# Mutating a minibinder against an AP2/ERF domain-containing protein

The target was an AP2/ERF domain-containing protein from unclassified Candidatus Rokubacteria.

Target sequence: MQGIPYKGYLIRPDSQSLRSGGWMPRAWVVSHGKSRGARQAIFPRTETRPTLEQANQYAIELAKKWIDEQG

Starting binder: SLVRVTVWLLADNVTNVVLQEGRVIVILNVTVFPDGSVRVRRREPDGSETPATISRKIERAVKRAWREALAKGPDGIEFTVEV

Folding the sequences together gives this model.
């Protein structure tokens, strides 16, 4: 529910536990206003982390990188 | 059209499935029951899940990936499907 504001976007961590015992880093990036109405899910292809906190931190880093690349 | 599919094993009978066609991304949880049928739920940005459906072609591909992940143990499997 709570998100991290960054450069006009809201980053919402949503990492997912795996059968292997690790976590898939995952975050949603949501823009507001008409100029940036896109929603994007950010997650690595094959990378996992051992804890929820570490997965969320990594997902936030990836989301910020993605946002920076938009402009 | 081509759909990029990533399948992650969440539990013995539950997969997370990411479907990407161009810029459109859909995230699903697919449960496979003993009789071979599936239940599909879509993950929403607010963390909620809603009922969803998938085509028979994607369902077959997901089941194949699921069986492969169970047997070999990869964290995730990525492939493409023409729909």

All structures and outcomes here were computed rather than measured, and real binding may differ.

## Proline 45 to tyrosine, glutamate 78 to glutamine

The binder's loop residue Pro45 rested against target Trp28 and Arg39, its backbone hydrogen-bonded to target Arg12. Binder Glu78 formed a salt bridge with target Arg45.

Together, the mutations were predicted to reduce affinity greatly. No reliable complex emerged, perhaps because tyrosine did not fit or the salt bridge was missed.

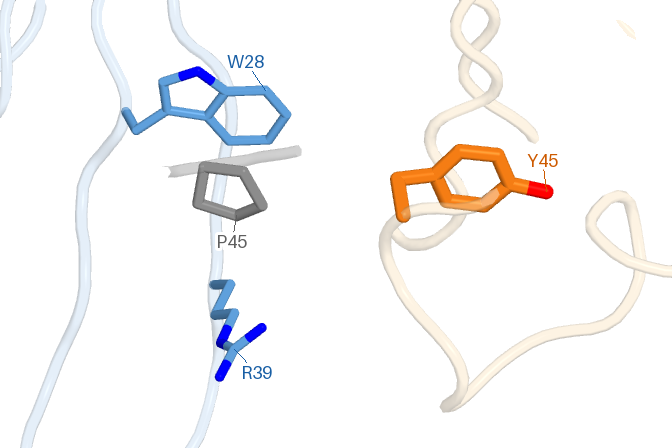
Proline 45 (gray) to tyrosine (orange), overlaid on the earlier pose, with target Trp28 and Arg39 (blue). Here and below, any dashes link polar atoms that lie close in one sampled model; a bond that most other predictions lack is treated as absent in the text.

## Alanine 11 to tyrosine, aspartate 12 to leucine

Ala11, on the binder's first strand, grazed target Arg19, with which binder Asp12 formed a salt bridge.

These mutations sharply weakened predicted binding. The mutant could not be placed with confidence, but leucine cannot pair with arginine's charge, and tyrosine may have crowded the site.

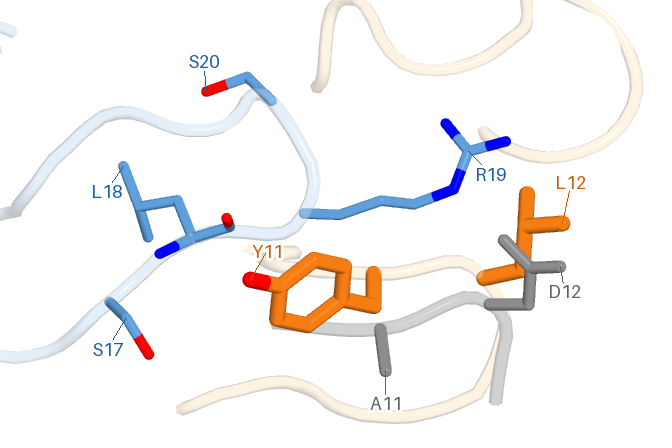
Alanine 11 to tyrosine and aspartate 12 to leucine, overlaid on the earlier pose near target Arg19.

## Isoleucine 25 to threonine, isoleucine 27 to valine

On the binder's third strand, Ile25 brushed target Gln40 and Ala41, while Ile27 lay against target Trp28.

Following these mutations, the complex showed improved predicted binding, and the mutant became the running best. Thr25 hydrogen-bonded to target Gln40 and packed against Ala41, while Val27 kept the tryptophan contact. The new hydroxyl plausibly helped, though contacts also appeared elsewhere, including binder Thr6 with target Phe43.

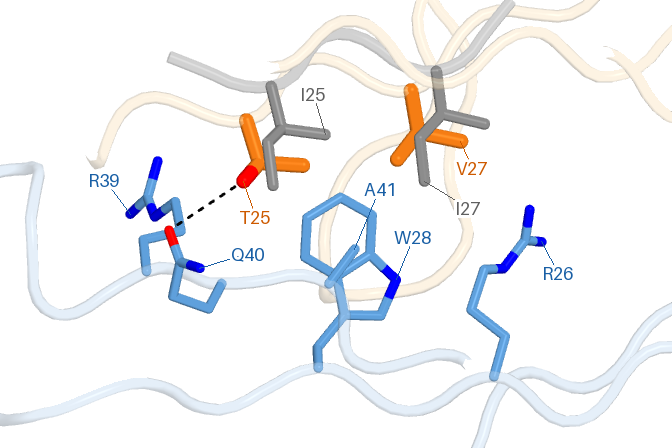
Isoleucine 25 to threonine and isoleucine 27 to valine, with target Trp28, Gln40 and Ala41.

## Arginine 23 to methionine, proline 45 to serine

In the binder's loops, Arg23 hydrogen-bonded to target Gln70, and Pro45 nestled against target Trp28, Val30 and Arg39.

This mutant was predicted to bind less tightly than the running best. Met23 reached target Trp66, but Ser45 retained only target Trp28, suggesting that proline's ring filled that patch better.

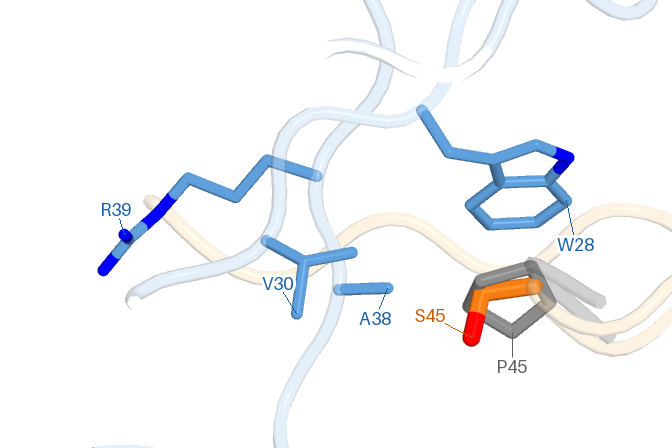
Proline 45 to serine, with target Trp28, Val30 and Arg39.

## Arginine 4 to leucine, tryptophan 8 to phenylalanine

On the binder's first strand, Arg4 touched the like-charged target Arg45, and Trp8 contacted target Leu18, Met24, Arg45, Thr46 and Thr48.

The computed verdict was strongly detrimental, with no dependable binding geometry. Shrinking the broad tryptophan ring may have cost more than relieving charge repulsion gained.

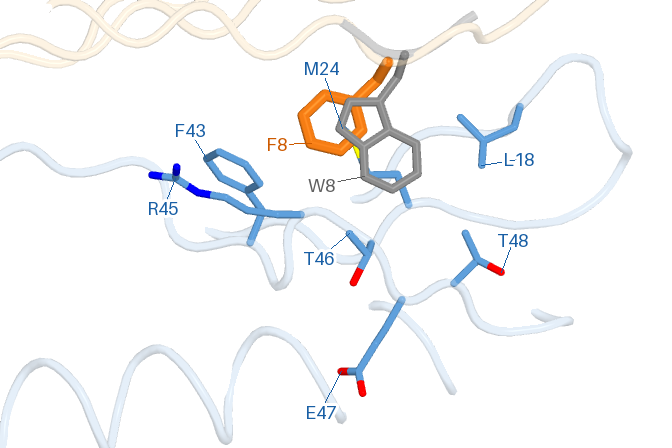
Tryptophan 8 to phenylalanine, overlaid on the earlier pose near target Leu18, Met24 and Arg45.

## Threonine 6 to alanine, alanine 11 to aspartate

Along the same binder strand, Thr6 leaned on target Phe43, and Ala11 skimmed target Arg19.

Once mutated, the binder was expected to grip far more loosely than the running best. Ala6 lost steady contact, Asp11 still only grazed the arginine, and the binder shifted, breaking Thr25's hydrogen bond to target Gln40. Thr6 may have helped hold the binder's position.

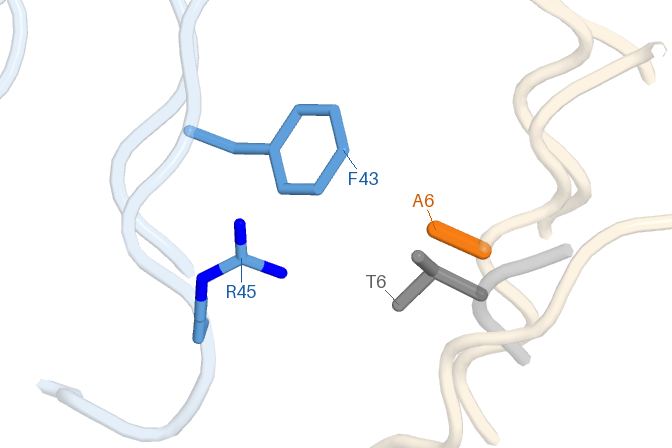
Threonine 6 to alanine, with target Phe43 and Arg45.

## Leucine 9 to phenylalanine, threonine 25 to valine

Binder Leu9 met target Arg19 through packing and a backbone hydrogen bond, while binder Thr25 engaged target Gln40 and Ala41.

The pair was a strongly affinity-reducing change in the model, and the binder's placement became uncertain. Valine lacks threonine's hydroxyl, but phenylalanine's bulk could equally have been responsible.

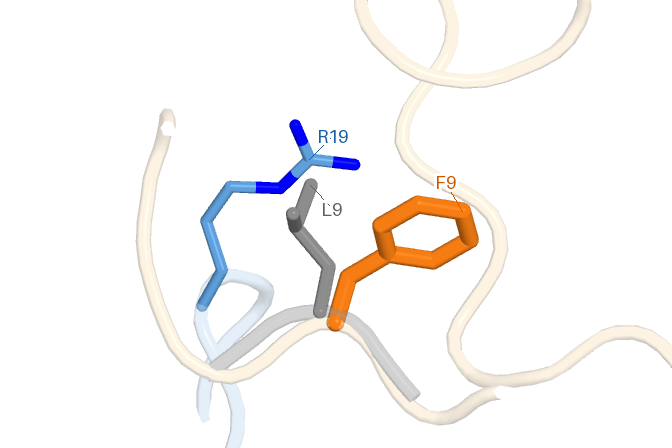
Leucine 9 to phenylalanine, with target Arg19.

## Arginine 23 to glycine, valine 26 to isoleucine

Binder Arg23 hydrogen-bonded to target Gln70, whereas Val26, on the binder's third strand, made no consistent target contact.

The mutations left predicted binding about unchanged and were not kept. Gly23 only brushed target Gln40, and Ile26 stayed unengaged, so the arginine's hydrogen bond appeared dispensable.

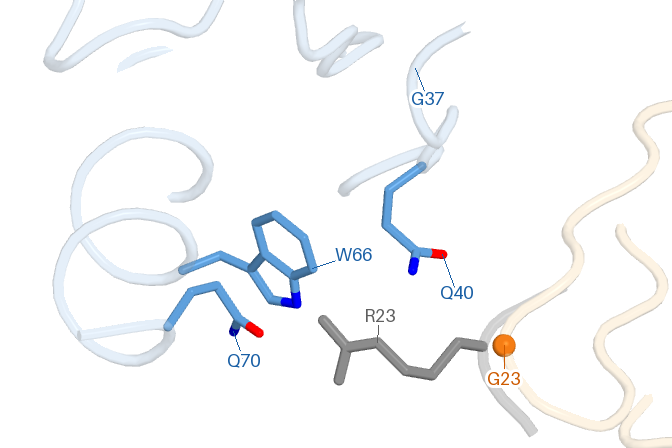
Arginine 23 to glycine, with target Gln40 and Gln70.

## Alanine 11 to serine, asparagine 16 to aspartate

Binder Ala11 lightly touched target Arg19, and Asn16, on the binder's second strand, hydrogen-bonded to target Arg26.

Afterward, the complex showed improved modelled binding, and both mutations were carried forward. Asp16 formed a salt bridge with target Arg26 and packed against Met24, while Ser11 remained peripheral. The charge pair probably helped offset Thr25's loss of its contacts.

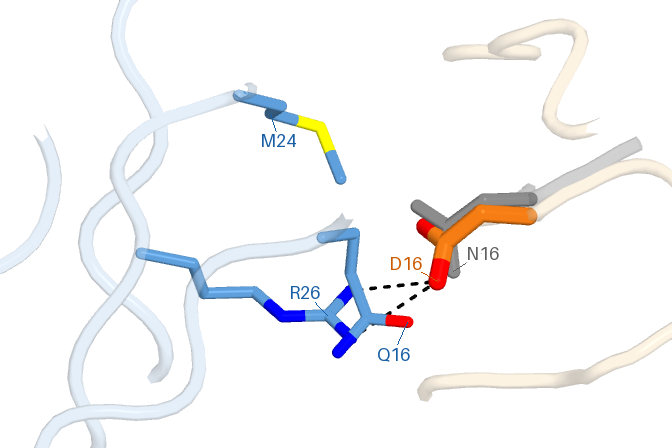
Asparagine 16 to aspartate, with target Met24 and Arg26.

## Arginine 23 to histidine, aspartate 46 to glutamine

Binder Arg23 now just grazed target Gln40, and the backbone of binder Asp46 hydrogen-bonded to target Arg12.

This mutant was predicted to bind far less tightly than the running best. No trustworthy structure explained why, although aspartate often stabilizes turns and may have shaped its loop.

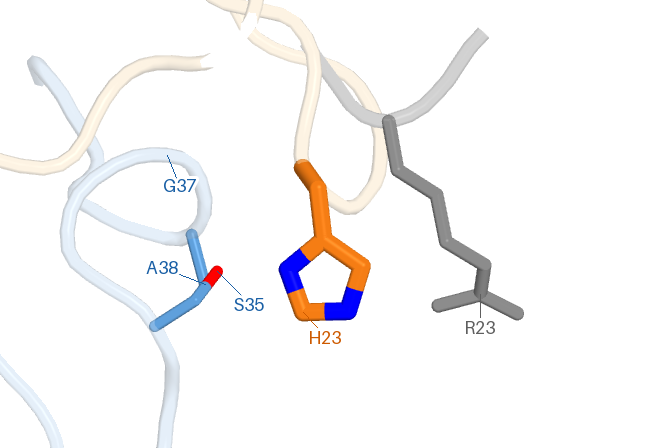
Arginine 23 to histidine, overlaid on the earlier pose near target Ser35, Gly37 and Ala38.

## Threonine 6 to glutamate, aspartate 16 to asparagine

Binder Thr6 sat against target Phe43, while binder Asp16 engaged target Met24 and Arg26.

The predicted effect was detrimental. Glu6 touched target Pro44 instead, Asn16 traded the salt bridge for a hydrogen bond, and binder Trp8 and Val18 lost packing contacts. This again suggested that charge at position 16 mattered, without isolating it.

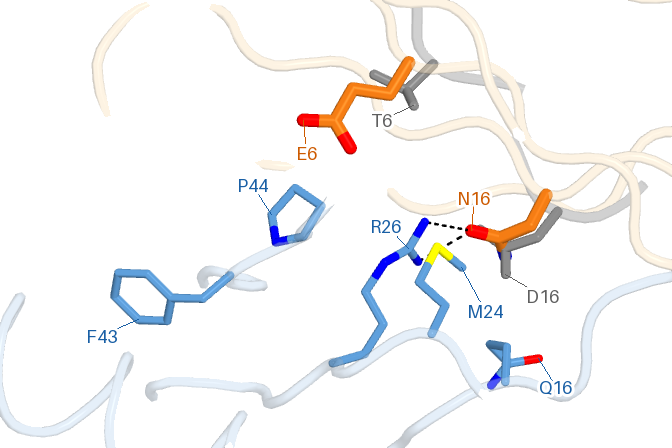
Threonine 6 to glutamate and aspartate 16 to asparagine, with target Arg26, Phe43 and Pro44.

## Proline 45 to tyrosine, aspartate 75 to methionine

In the binder's loops, Pro45 contacted target Arg12, Trp28 and Arg39, while Asp75 touched target Leu18 and hydrogen-bonded to Ser20.

With both mutations, the expected grip was much looser than that of the running best, and no convincing arrangement emerged. Tyr45 had now accompanied two steep declines, making it the likelier culprit, though it was never tested alone.

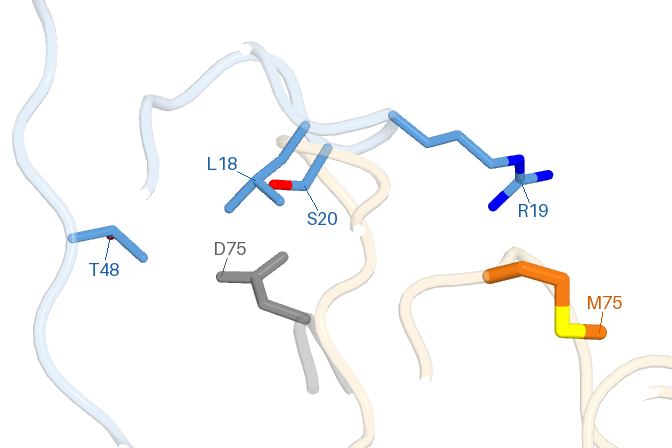
Aspartate 75 to methionine, overlaid on the earlier pose near target Leu18 and Ser20.

## Glycine 76 to serine, glutamate 82 to arginine

Neither Gly76 nor Glu82, on the binder's sixth strand, consistently touched the target.

The pair was predicted to enhance affinity, giving a new running best. Ser76 merely brushed target Arg45, and Arg82 made no lasting contact. Elsewhere, binder Thr25 regained its contacts and Pro45 reached target Met1, while binder Trp8 and Glu78 lost some packing. The mutated residues' own contacts did not explain the gain.

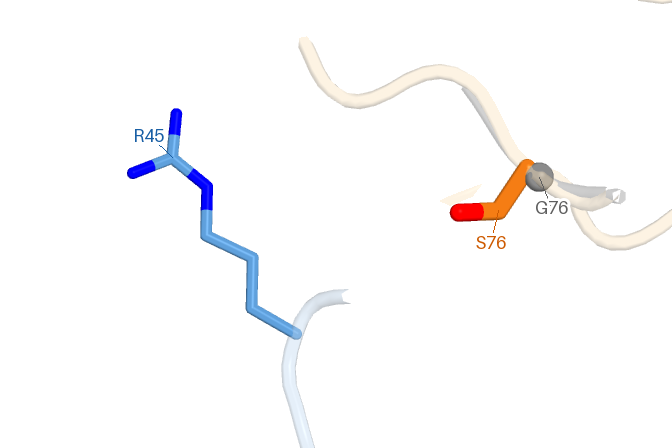
Glycine 76 to serine, with target Arg45.

## Valine 18 to threonine, glutamate 44 to aspartate

Binder Val18 pressed against target Phe43, and Glu44, on the binder's fourth strand, formed a salt bridge with target Arg39.

The mutations greatly weakened predicted binding and left the complex poorly defined. A hydroxyl may have suited the aromatic ring badly, or the shorter acid may have fallen short of the arginine.

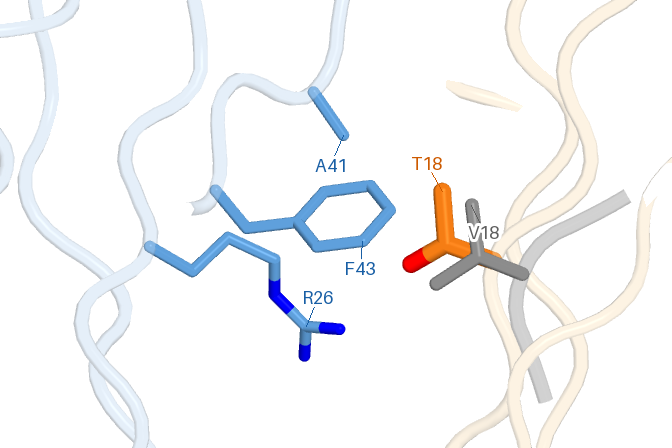
Valine 18 to threonine, overlaid on the earlier pose near target Phe43.

## Serine 11 to alanine, aspartate 46 to serine

Binder Ser11 skimmed target Arg19, and binder Asp46 made its backbone hydrogen bond to target Arg12.

Following these mutations, predicted binding was severely impaired. Ala11 gained packing and a backbone hydrogen bond with target Ser17, but Ser46 disengaged. Despite other new contacts, binder Leu10 lost its backbone bond to target Arg19, and binder Thr6 and Trp8 left target Phe43. Since earlier designs tolerated Ala11, losing Asp46 seemed the likelier cause.

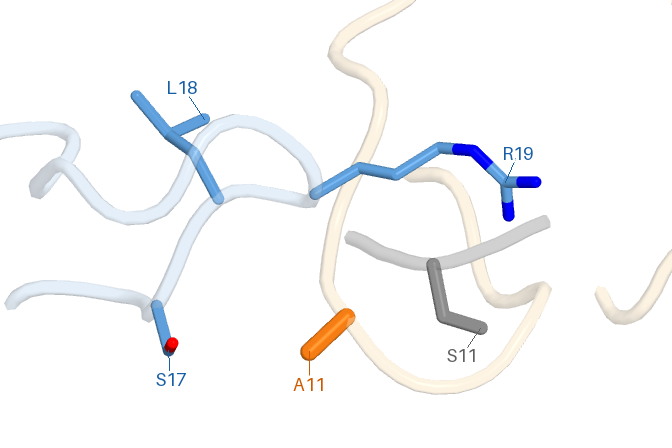
Serine 11 to alanine, with target Ser17, Leu18 and Arg19.

## Threonine 6 to serine, glutamine 20 to arginine

Binder Thr6 rested on target Phe43, while Gln20, on the binder's second strand, scarcely reached target Ala41 and Phe43.

Once mutated, the binder was expected to grip more tightly than the running best, which it replaced. Ser6 kept its contact, and Arg20 lay against target Phe43 and hydrogen-bonded to the backbone of Ala41. Arginine's longer reach plausibly helped, even as binder Glu78 exchanged its salt bridge for packing.

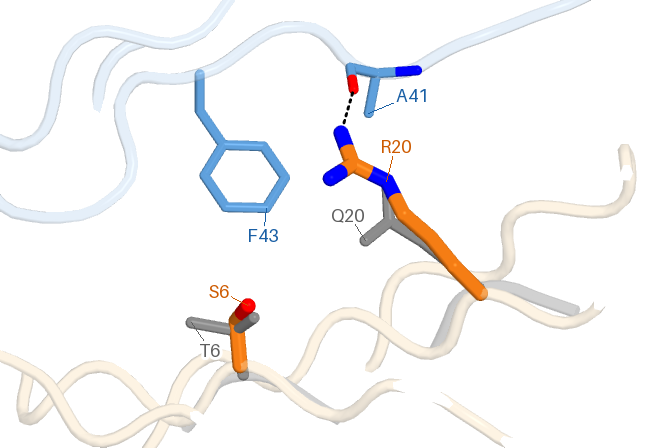
Threonine 6 to serine and glutamine 20 to arginine, with target Ala41 and Phe43.

## The final design and what the target wants

That last mutant was the overall best, predicted to be far better than the start. It carried Ser6, Ser11, Asp16, Arg20, Thr25, Val27, Ser76 and Arg82.

Final binder: SLVRVSVWLLSDNVTDVVLREGRVTVVLNVTVFPDGSVRVRRREPDGSETPATISRKIERAVKRAWREALAKGPDSIEFTVRV

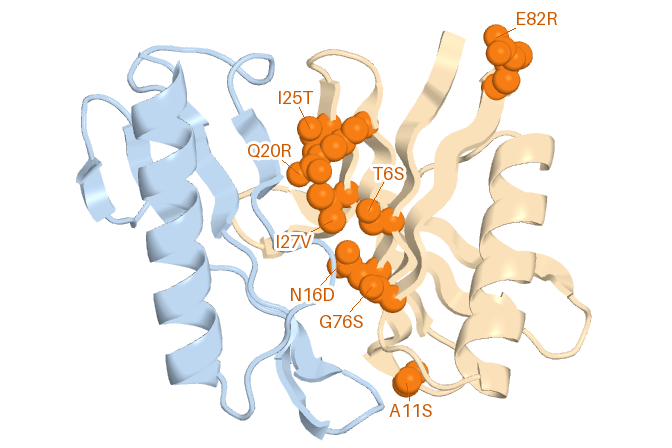
The final complex, with the target pale blue, the binder pale orange and mutated side chains as orange spheres.

Because mutations came in pairs, preferences at single positions remained inferences. For packing, the predictions favored a broad aromatic at binder position 8 against target Leu18, Met24 and Arg45, and compact Val27 and Pro45 against target Trp28. Around target Phe43, they favored serine or threonine at binder position 6, nonpolar Val18 and long Arg20.

They also favored acids facing the target's arginines: binder Asp12, Asp16 and Glu44 paired with target Arg19, Arg26 and Arg39, respectively. Hydrogen bonds added support, from binder Thr25 to target Gln40, from the Leu9 and Leu10 backbones to target Arg19, and from the Asp46 backbone to target Arg12.

The predictions argued against replacing binder Pro45 or Asp46, shrinking Trp8, adding aromatic bulk at positions 9 or 11, and neutralizing or shortening those paired acids.